# Side-chain changes in a minibinder against a Chloroflexota NIPSNAP protein

The target is a NIPSNAP family protein from Chloroflexota, possibly a single domain of the full protein.

Target sequence: MICFYSNQRKVNVIYELRIYECFAGKLSNLHDRFANHTMKLFEKQGITNIGYWVTDVGPNSNELTYILGFKDAAHRTKSWENFRNDPEWQKVFEESHADGIIVKNVRNQILIPTPYSPVK

The binding site spans helices, strands and loops, and the binder is a helical protein of 92 residues. All structures and changes in binding described here are computed, not measured.

Starting binder sequence: MDPRVRRHVDRYEDDFLAMTPEQAFDLLLHFFGGPTDLGPDFKRAVRRRVAELDAAKPTTPEGKRAALEEVLRLYDESRRAYAAERARRARQ

Modelled complex:
């Protein structure tokens, strides 16, 4: 691949794919938390919301799939730290668990766009 | 240990006891922080120990509580190792 042969291949933007699998009956709670709170709190910390999807056809339907954008790895590290330490987020997180835990599994991948990707 | 983590797990102990050790560890890692951005070798050692807990498949309440306590210990250990590795890289 062309990118890995060049000193100019340092990636300015990285993406993180995240897949939250919920306990039965908890996906709507997760949607409410993201729609009403989490997306705004990401933007507050400089994390870019790229997109949010539900599975229409696939092996698991009780999940949320989303992608975030960061300027680089250092920005990702600092932004997640700031987000997790934000008292507003901490309150939202605790309140969203009033009826128990929502998310039972989280998977992630840290992604670098290819040169031909329309999203760079 | 970060007191937010202990409070959360204690408050929702029944939910955490219903998870596998791997599920519980991953949840803590992604919601309270950890080495999600370090290479696979760094993560693999801690995850191997967690997978051993998962493979033990505890079935008694005492066994499940012991496994959950070990998950918490491994999570805290992972946080300290992460901080140390970050400090090493900053000196380079």
């Amino acid at each position: 691949m062309i990118c890995f042969y060049s000193n100019q291949r340092k990636v300015n933007v990285i993406y993180e794919l995240r897949i939250y699998e919920c306990f039965a009956g908890k996906l709507s709670n997760l949607h409410d938390r993201f729609a009403n709170h989490t997306m705004k709190l990401f933007e507050k910390q400089g994390i870019t919301n790229i997109g949010y999807w539900v599975t229409d056809v696939g092996p698991n339907s009780n999940e949320l799939t989303y992608i975030l954008g960061f300027k680089d790895a250092a920005h990702r590290t600092k932004s997640w730290e700031n987000f997790r330490n934000d008292p507003e987020w901490q309150k939202v997180f605790e309140e969203s668990h009033a009826d128990g835990i929502i998310v039972k599994n989280v998977r992630n991948q840290i992604l670098i766009p290819t040169p031909y990707s329309p999203v760079k | 240990m970060d007191p937010r983590v202990r409070r959360h797990v204690d408050r929702y102990e029944d939910d955490f006891l219903a998870m596998t050790p791997e599920q519980a560890f991953d949840l803590l890692l992604h919601f309270f922080g950890g080495p999600t951005d370090l290479g696979p070798d760094f993560k693999r050692a801690v995850r191997r120990r967690v997978a051993e807990l998962d493979a033990a498949k505890p079935t008694t309440p005492e066994g499940k509580r012991a496994a959950l306590e070990e998950v918490l210990r491994l999570y805290d250990e992972s946080r300290r190792a992460y901080a140390a590795e970050r400090a090493r890289r900053a000196r380079q």

The target presents a nonpolar patch formed by Y20, F23, F93, I101, V103 and V106, with H97 alongside. Around it lie polar and charged residues, including R76, T77, R84, E94, K104 and N105. The binder meets this surface mainly with helices 1 and 2. Each mutant is made from the incumbent, the best design so far, and compared with it.

## Helices 1 and 2 and their adjoining loops

E22R, in binder helix 2, leaves predicted binding about the same. Neither glutamate nor arginine touches the target steadily, which probably explains why the charge can be reversed. Binder T36, D37 and R86 lose their contacts with target R76 and T77, at no evident cost. The starting design remains the incumbent.

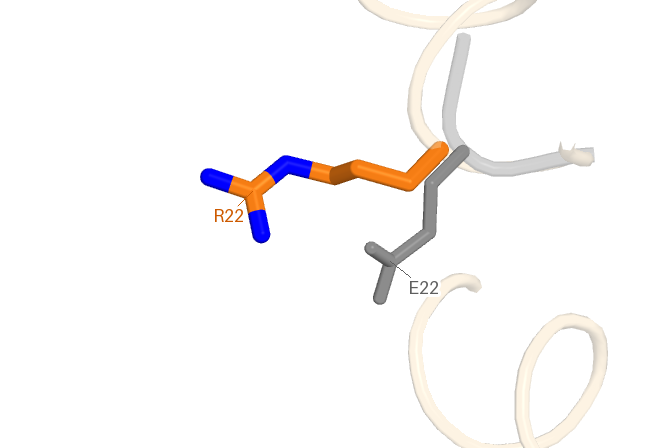
The E22R site, with no target residue near enough to draw; in close-ups the old side chain is gray, the new one orange and target residues blue. Each close-up shows one of several predicted models, with close polar atoms joined by dashes; the text follows the consensus of the predictions, so the two can differ.

With Y12S, in helix 1, predicted binding is much weaker. The tyrosine lies against target H97, G100 and I101 and hydrogen-bonds to the H97 backbone, whereas the serine mutant has no reliably modelled pose. Serine is probably too small to cover the surface that the ring occupies. The change is dropped.

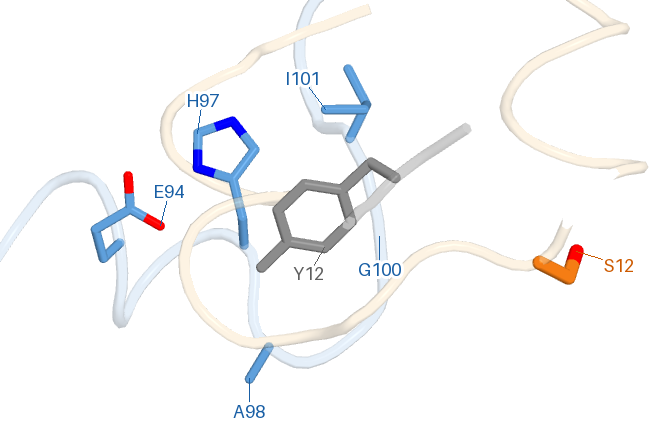
Y12S laid onto the earlier design's pose, beside target H97, G100 and I101.

D37L, in the loop after helix 2, is expected to hurt binding. The aspartate hydrogen-bonds to target T77, which a leucine side chain cannot do. The mutant's placement on the target is uncertain, so the loss of that bond is only a plausible cause. D37 stays.

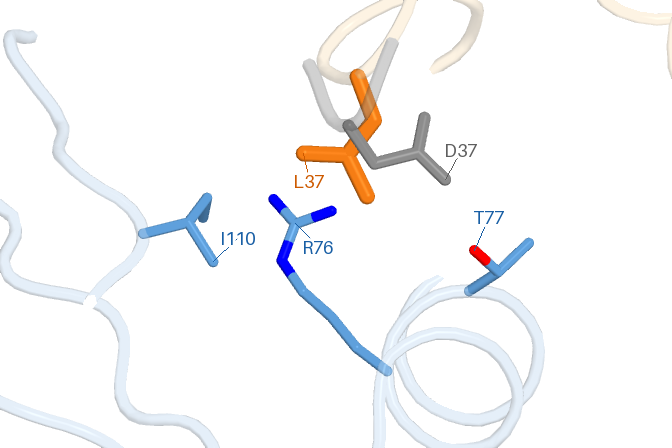
D37L near target R76, T77 and I110.

R11N, in helix 1, has little effect on predicted affinity. The arginine forms a salt bridge with target E94, while the shorter, neutral asparagine makes no lasting contact. The bridge therefore seems to add little, as is common for charge pairs exposed to water. The incumbent is unchanged.

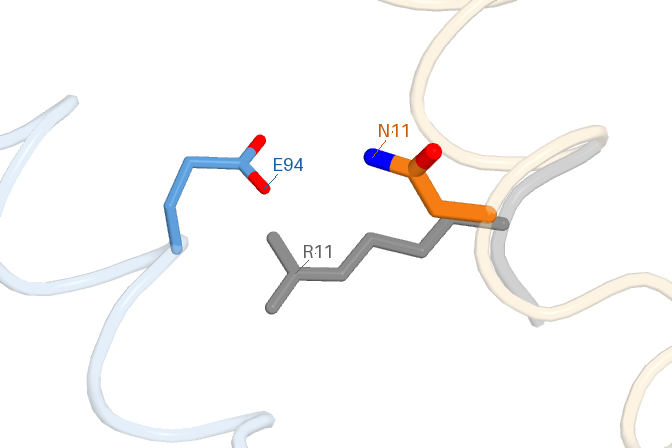
R11N opposite target E94.

H8N, also in helix 1, is expected to bind about as well as the incumbent. Histidine rests against target F93 and H97, whereas asparagine only grazes F93. Binder L27 gains contact with target I101, while binder H30, F31 and F32 lose contact with N108, V103 and F93, respectively. These shifts bring no net advantage, and H8 is retained.

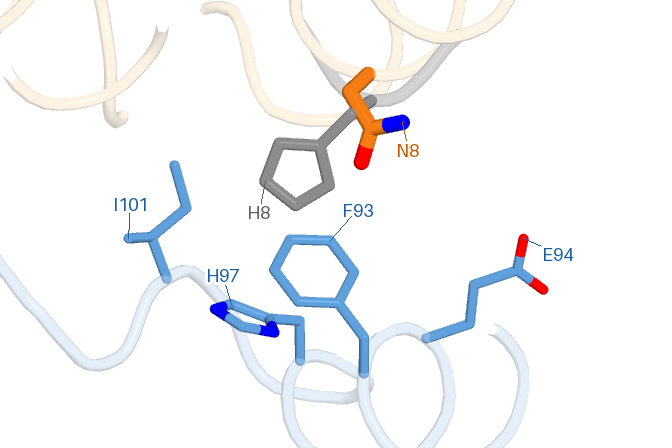
H8N with target F93, E94, H97 and I101.

Predicted affinity is lower for D37A, and the mutant cannot be placed with confidence. Like leucine, alanine has no side-chain group to hydrogen-bond with target T77. Since both a small and a large nonpolar residue fall short, the missing polar group is a likelier cause than size. Aspartate is again kept.

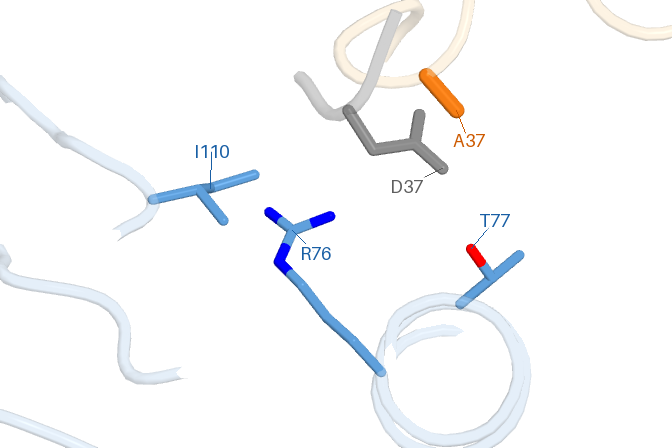
D37A laid onto the earlier design's pose, near target R76, T77 and I110.

H30R, in helix 2, is expected to reduce affinity sharply. The histidine sits against target V106 and N108, and its backbone hydrogen-bonds to target R84. No dependable pose emerges with arginine. A long cationic side chain may fit poorly where a compact ring lay, and it may be repelled by target R18 and R84 nearby. The change is rejected.

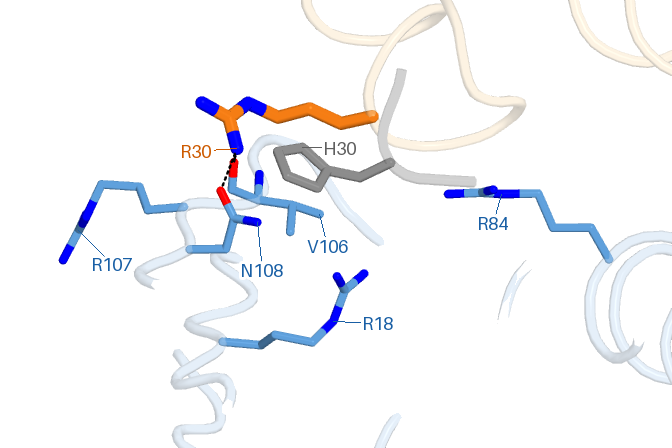
H30R among target R18, R84, V106 and N108.

R11Y is expected to be a far weaker binder, and its position on the target is unresolved. Tyrosine cannot form the salt bridge with target E94, but asparagine also gives that up with little effect. The penalty therefore more likely comes from the bulky aromatic ring, although no contacts are available to show how. R11 remains.

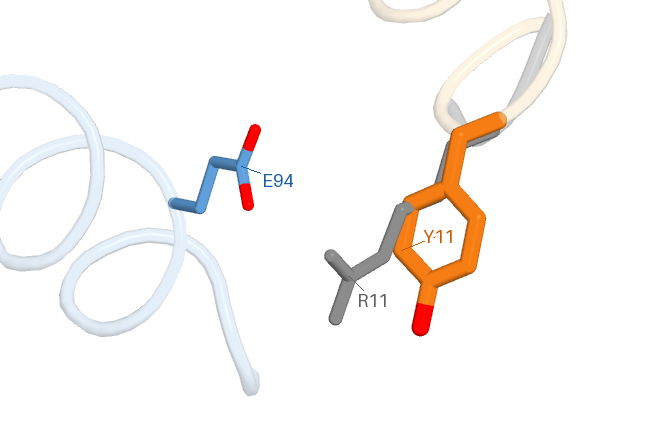
R11Y opposite target E94.

Y12H makes predicted binding stronger. Histidine preserves the packing against target H97, G100 and I101 but gives up the hydrogen bond to the H97 backbone. Together with the serine result, this suggests that a flat ring matters more here than a hydroxyl. The contacts do not explain why the smaller ring outperforms tyrosine. This mutant becomes the incumbent.

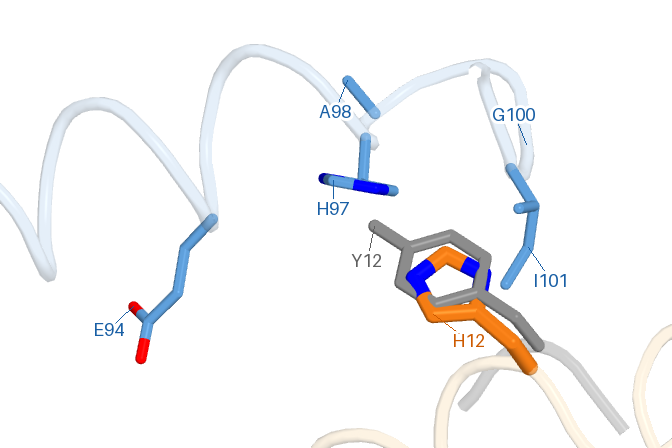
Y12H against target H97, G100 and I101.

D26N, in helix 2, is expected to enhance affinity. The aspartate has no persistent partner, whereas asparagine hydrogen-bonds to target N105. An amide can both donate and accept hydrogen bonds, and it costs less to remove from water than a carboxylate, so it plausibly suits this neutral polar partner.

Contacts also shift toward the nonpolar patch and its edge: binder H8 reaches target I101, D15 reaches F23, and M19 reaches K104. Binder R4 lets go of target N85 and Q90, and binder R7 loses a salt bridge it has with E94 in the Y12H design. The new hydrogen bond may thus be only part of the benefit. Y12H + D26N is the new incumbent.

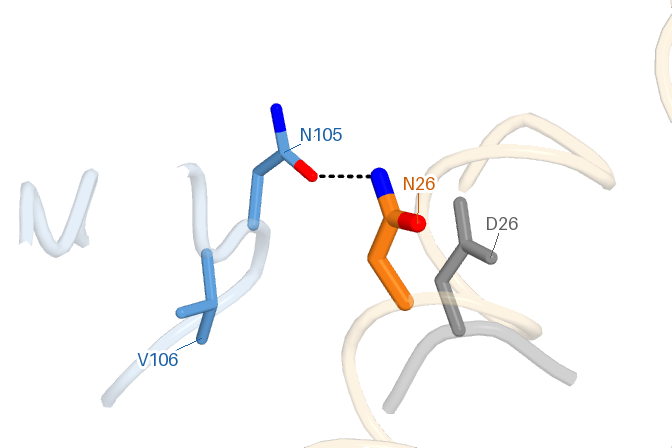
D26N beside target N105 and V106.

## The binder's periphery

K57R, in a binder loop, makes no appreciable difference to predicted binding. Neither side chain engages the target, and the positive charge is conserved, so the interface has little reason to respond. The change is not carried forward.

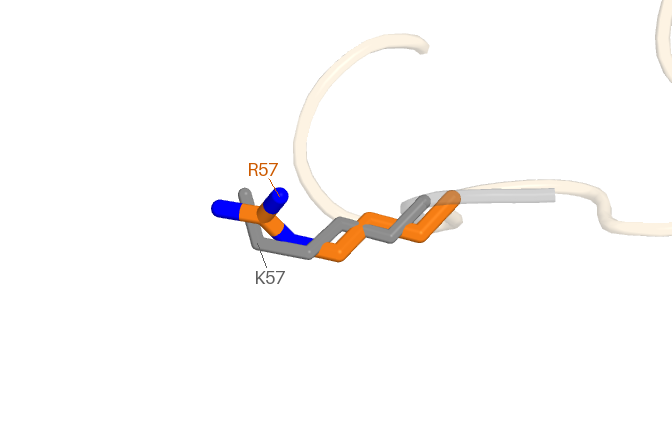
The K57R site, with no target residue near enough to draw.

Predicted affinity is also about level with R86K, in helix 4. In the incumbent, the arginine forms a salt bridge with target E81, and lysine does the same, suggesting that either cation serves. Binder T36 loses its hydrogen bond to target R76 without an evident penalty. R86 stays.

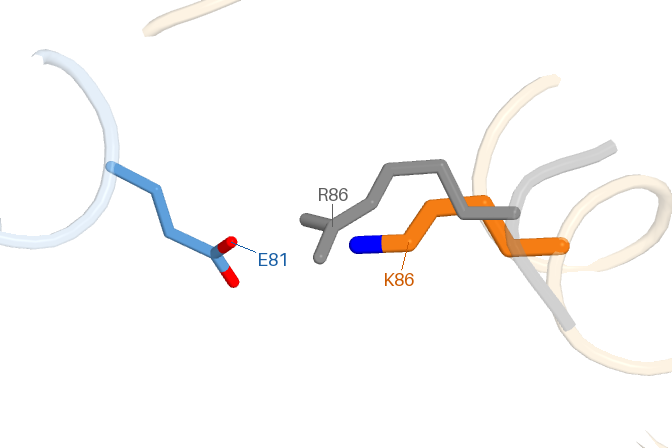
R86K facing target E81.

## The nonpolar patch and its borders

M19V, in the loop between helices 1 and 2, is expected neither to help nor to hurt appreciably. Valine touches target F23 and K104 just as methionine does, so a shorter nonpolar side chain appears sufficient. Binder L27 gains contact with K104, while binder H8 loses contact with target I101. The incumbent stands.

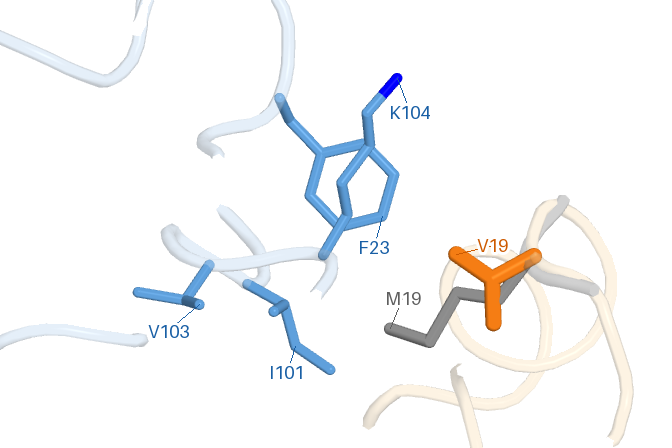
M19V with target F23, I101, V103 and K104.

For G33E, just after helix 2, predicted binding is weaker. Glycine only brushes target R84, and glutamate does no more, forming no salt bridge despite the opposite charges. Binder D15 loses contact with target F23, and T36 loses its hydrogen bond to target R76. One possibility is that the loop needs the backbone freedom of glycine. The change is discarded.

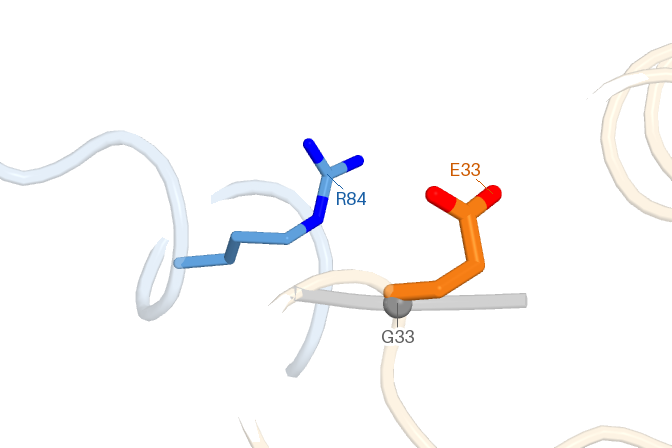
G33E near target R84.

L27F, in helix 2, is expected to be a stronger binder. Leucine touches only target V103, whereas phenylalanine extends across F93, I101 and V103. The larger ring probably fills this hydrophobic surface more completely and gives F93 an aromatic partner. Binder Q23 also gains contact with target K104, while H12 loses contact with target G100. The incumbent is now Y12H + D26N + L27F.

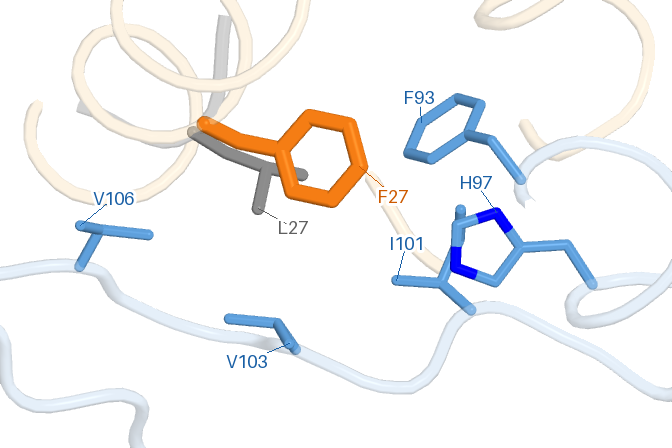
L27F among target F93, H97, I101, V103 and V106.

H8N, made in this new background, again leaves predicted affinity essentially unchanged. Histidine now lies against target F93, H97 and I101, while asparagine makes only glancing contact with F93 and I101. Binder F27 also loses contact with target V103. The similar result in both backgrounds suggests that the ring at position 8 contributes less than its contacts imply. H8 is kept.

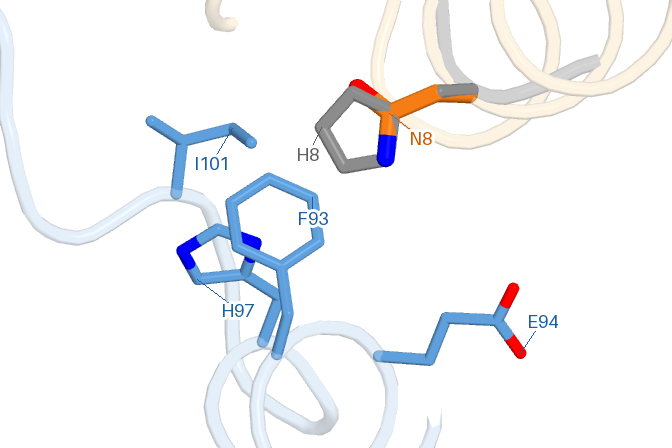
H8N in the design carrying F27, with target F93, E94, H97 and I101.

## The complete interface

The best design is Y12H + D26N + L27F. Its predicted binding is much stronger than that of the starting design, and its interface is modelled with confidence.

Final binder sequence: MDPRVRRHVDRHEDDFLAMTPEQAFNFLLHFFGGPTDLGPDFKRAVRRRVAELDAAKPTTPEGKRAALEEVLRLYDESRRAYAAERARRARQ

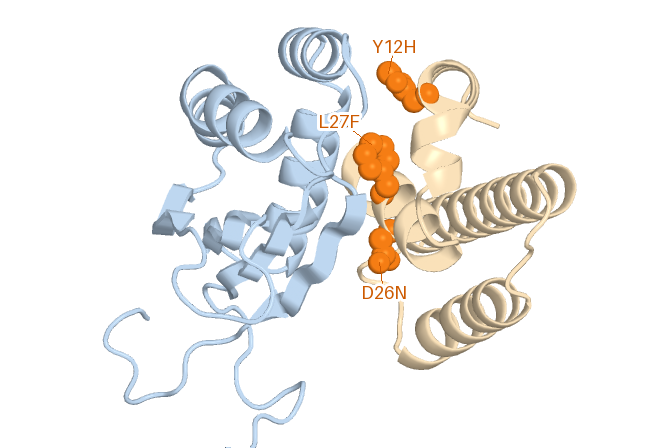
The final complex, with the target pale blue, the binder pale orange and side chains that differ from the start as orange spheres.

The predictions favor a binder that covers the target's nonpolar patch with rings. At binder position 27, phenylalanine is preferred to leucine against target F93, I101 and V103. At position 12, histidine is preferred to tyrosine against target H97 and I101, and both are far preferable to serine. Binder H30 suits the surface at target V106 and N108. Binder F16, F31 and F32 also cover the patch, and the D15 hydrogen bond to the target I101 backbone persists, but these positions are untested.

Around the patch, the predictions favor specific polar partners: asparagine at binder position 26 for target N105, and aspartate at 37 for target T77. Binder positions 8, 19, 22, 57 and 86 tolerate the substitutions tried, and the salt bridge from position 11 to target E94 appears dispensable.

The binder changes that the predictions disfavor most are serine at 12, arginine at 30 and tyrosine at 11. Leucine or alanine at 37 and glutamate in place of glycine at 33 are also expected to weaken binding.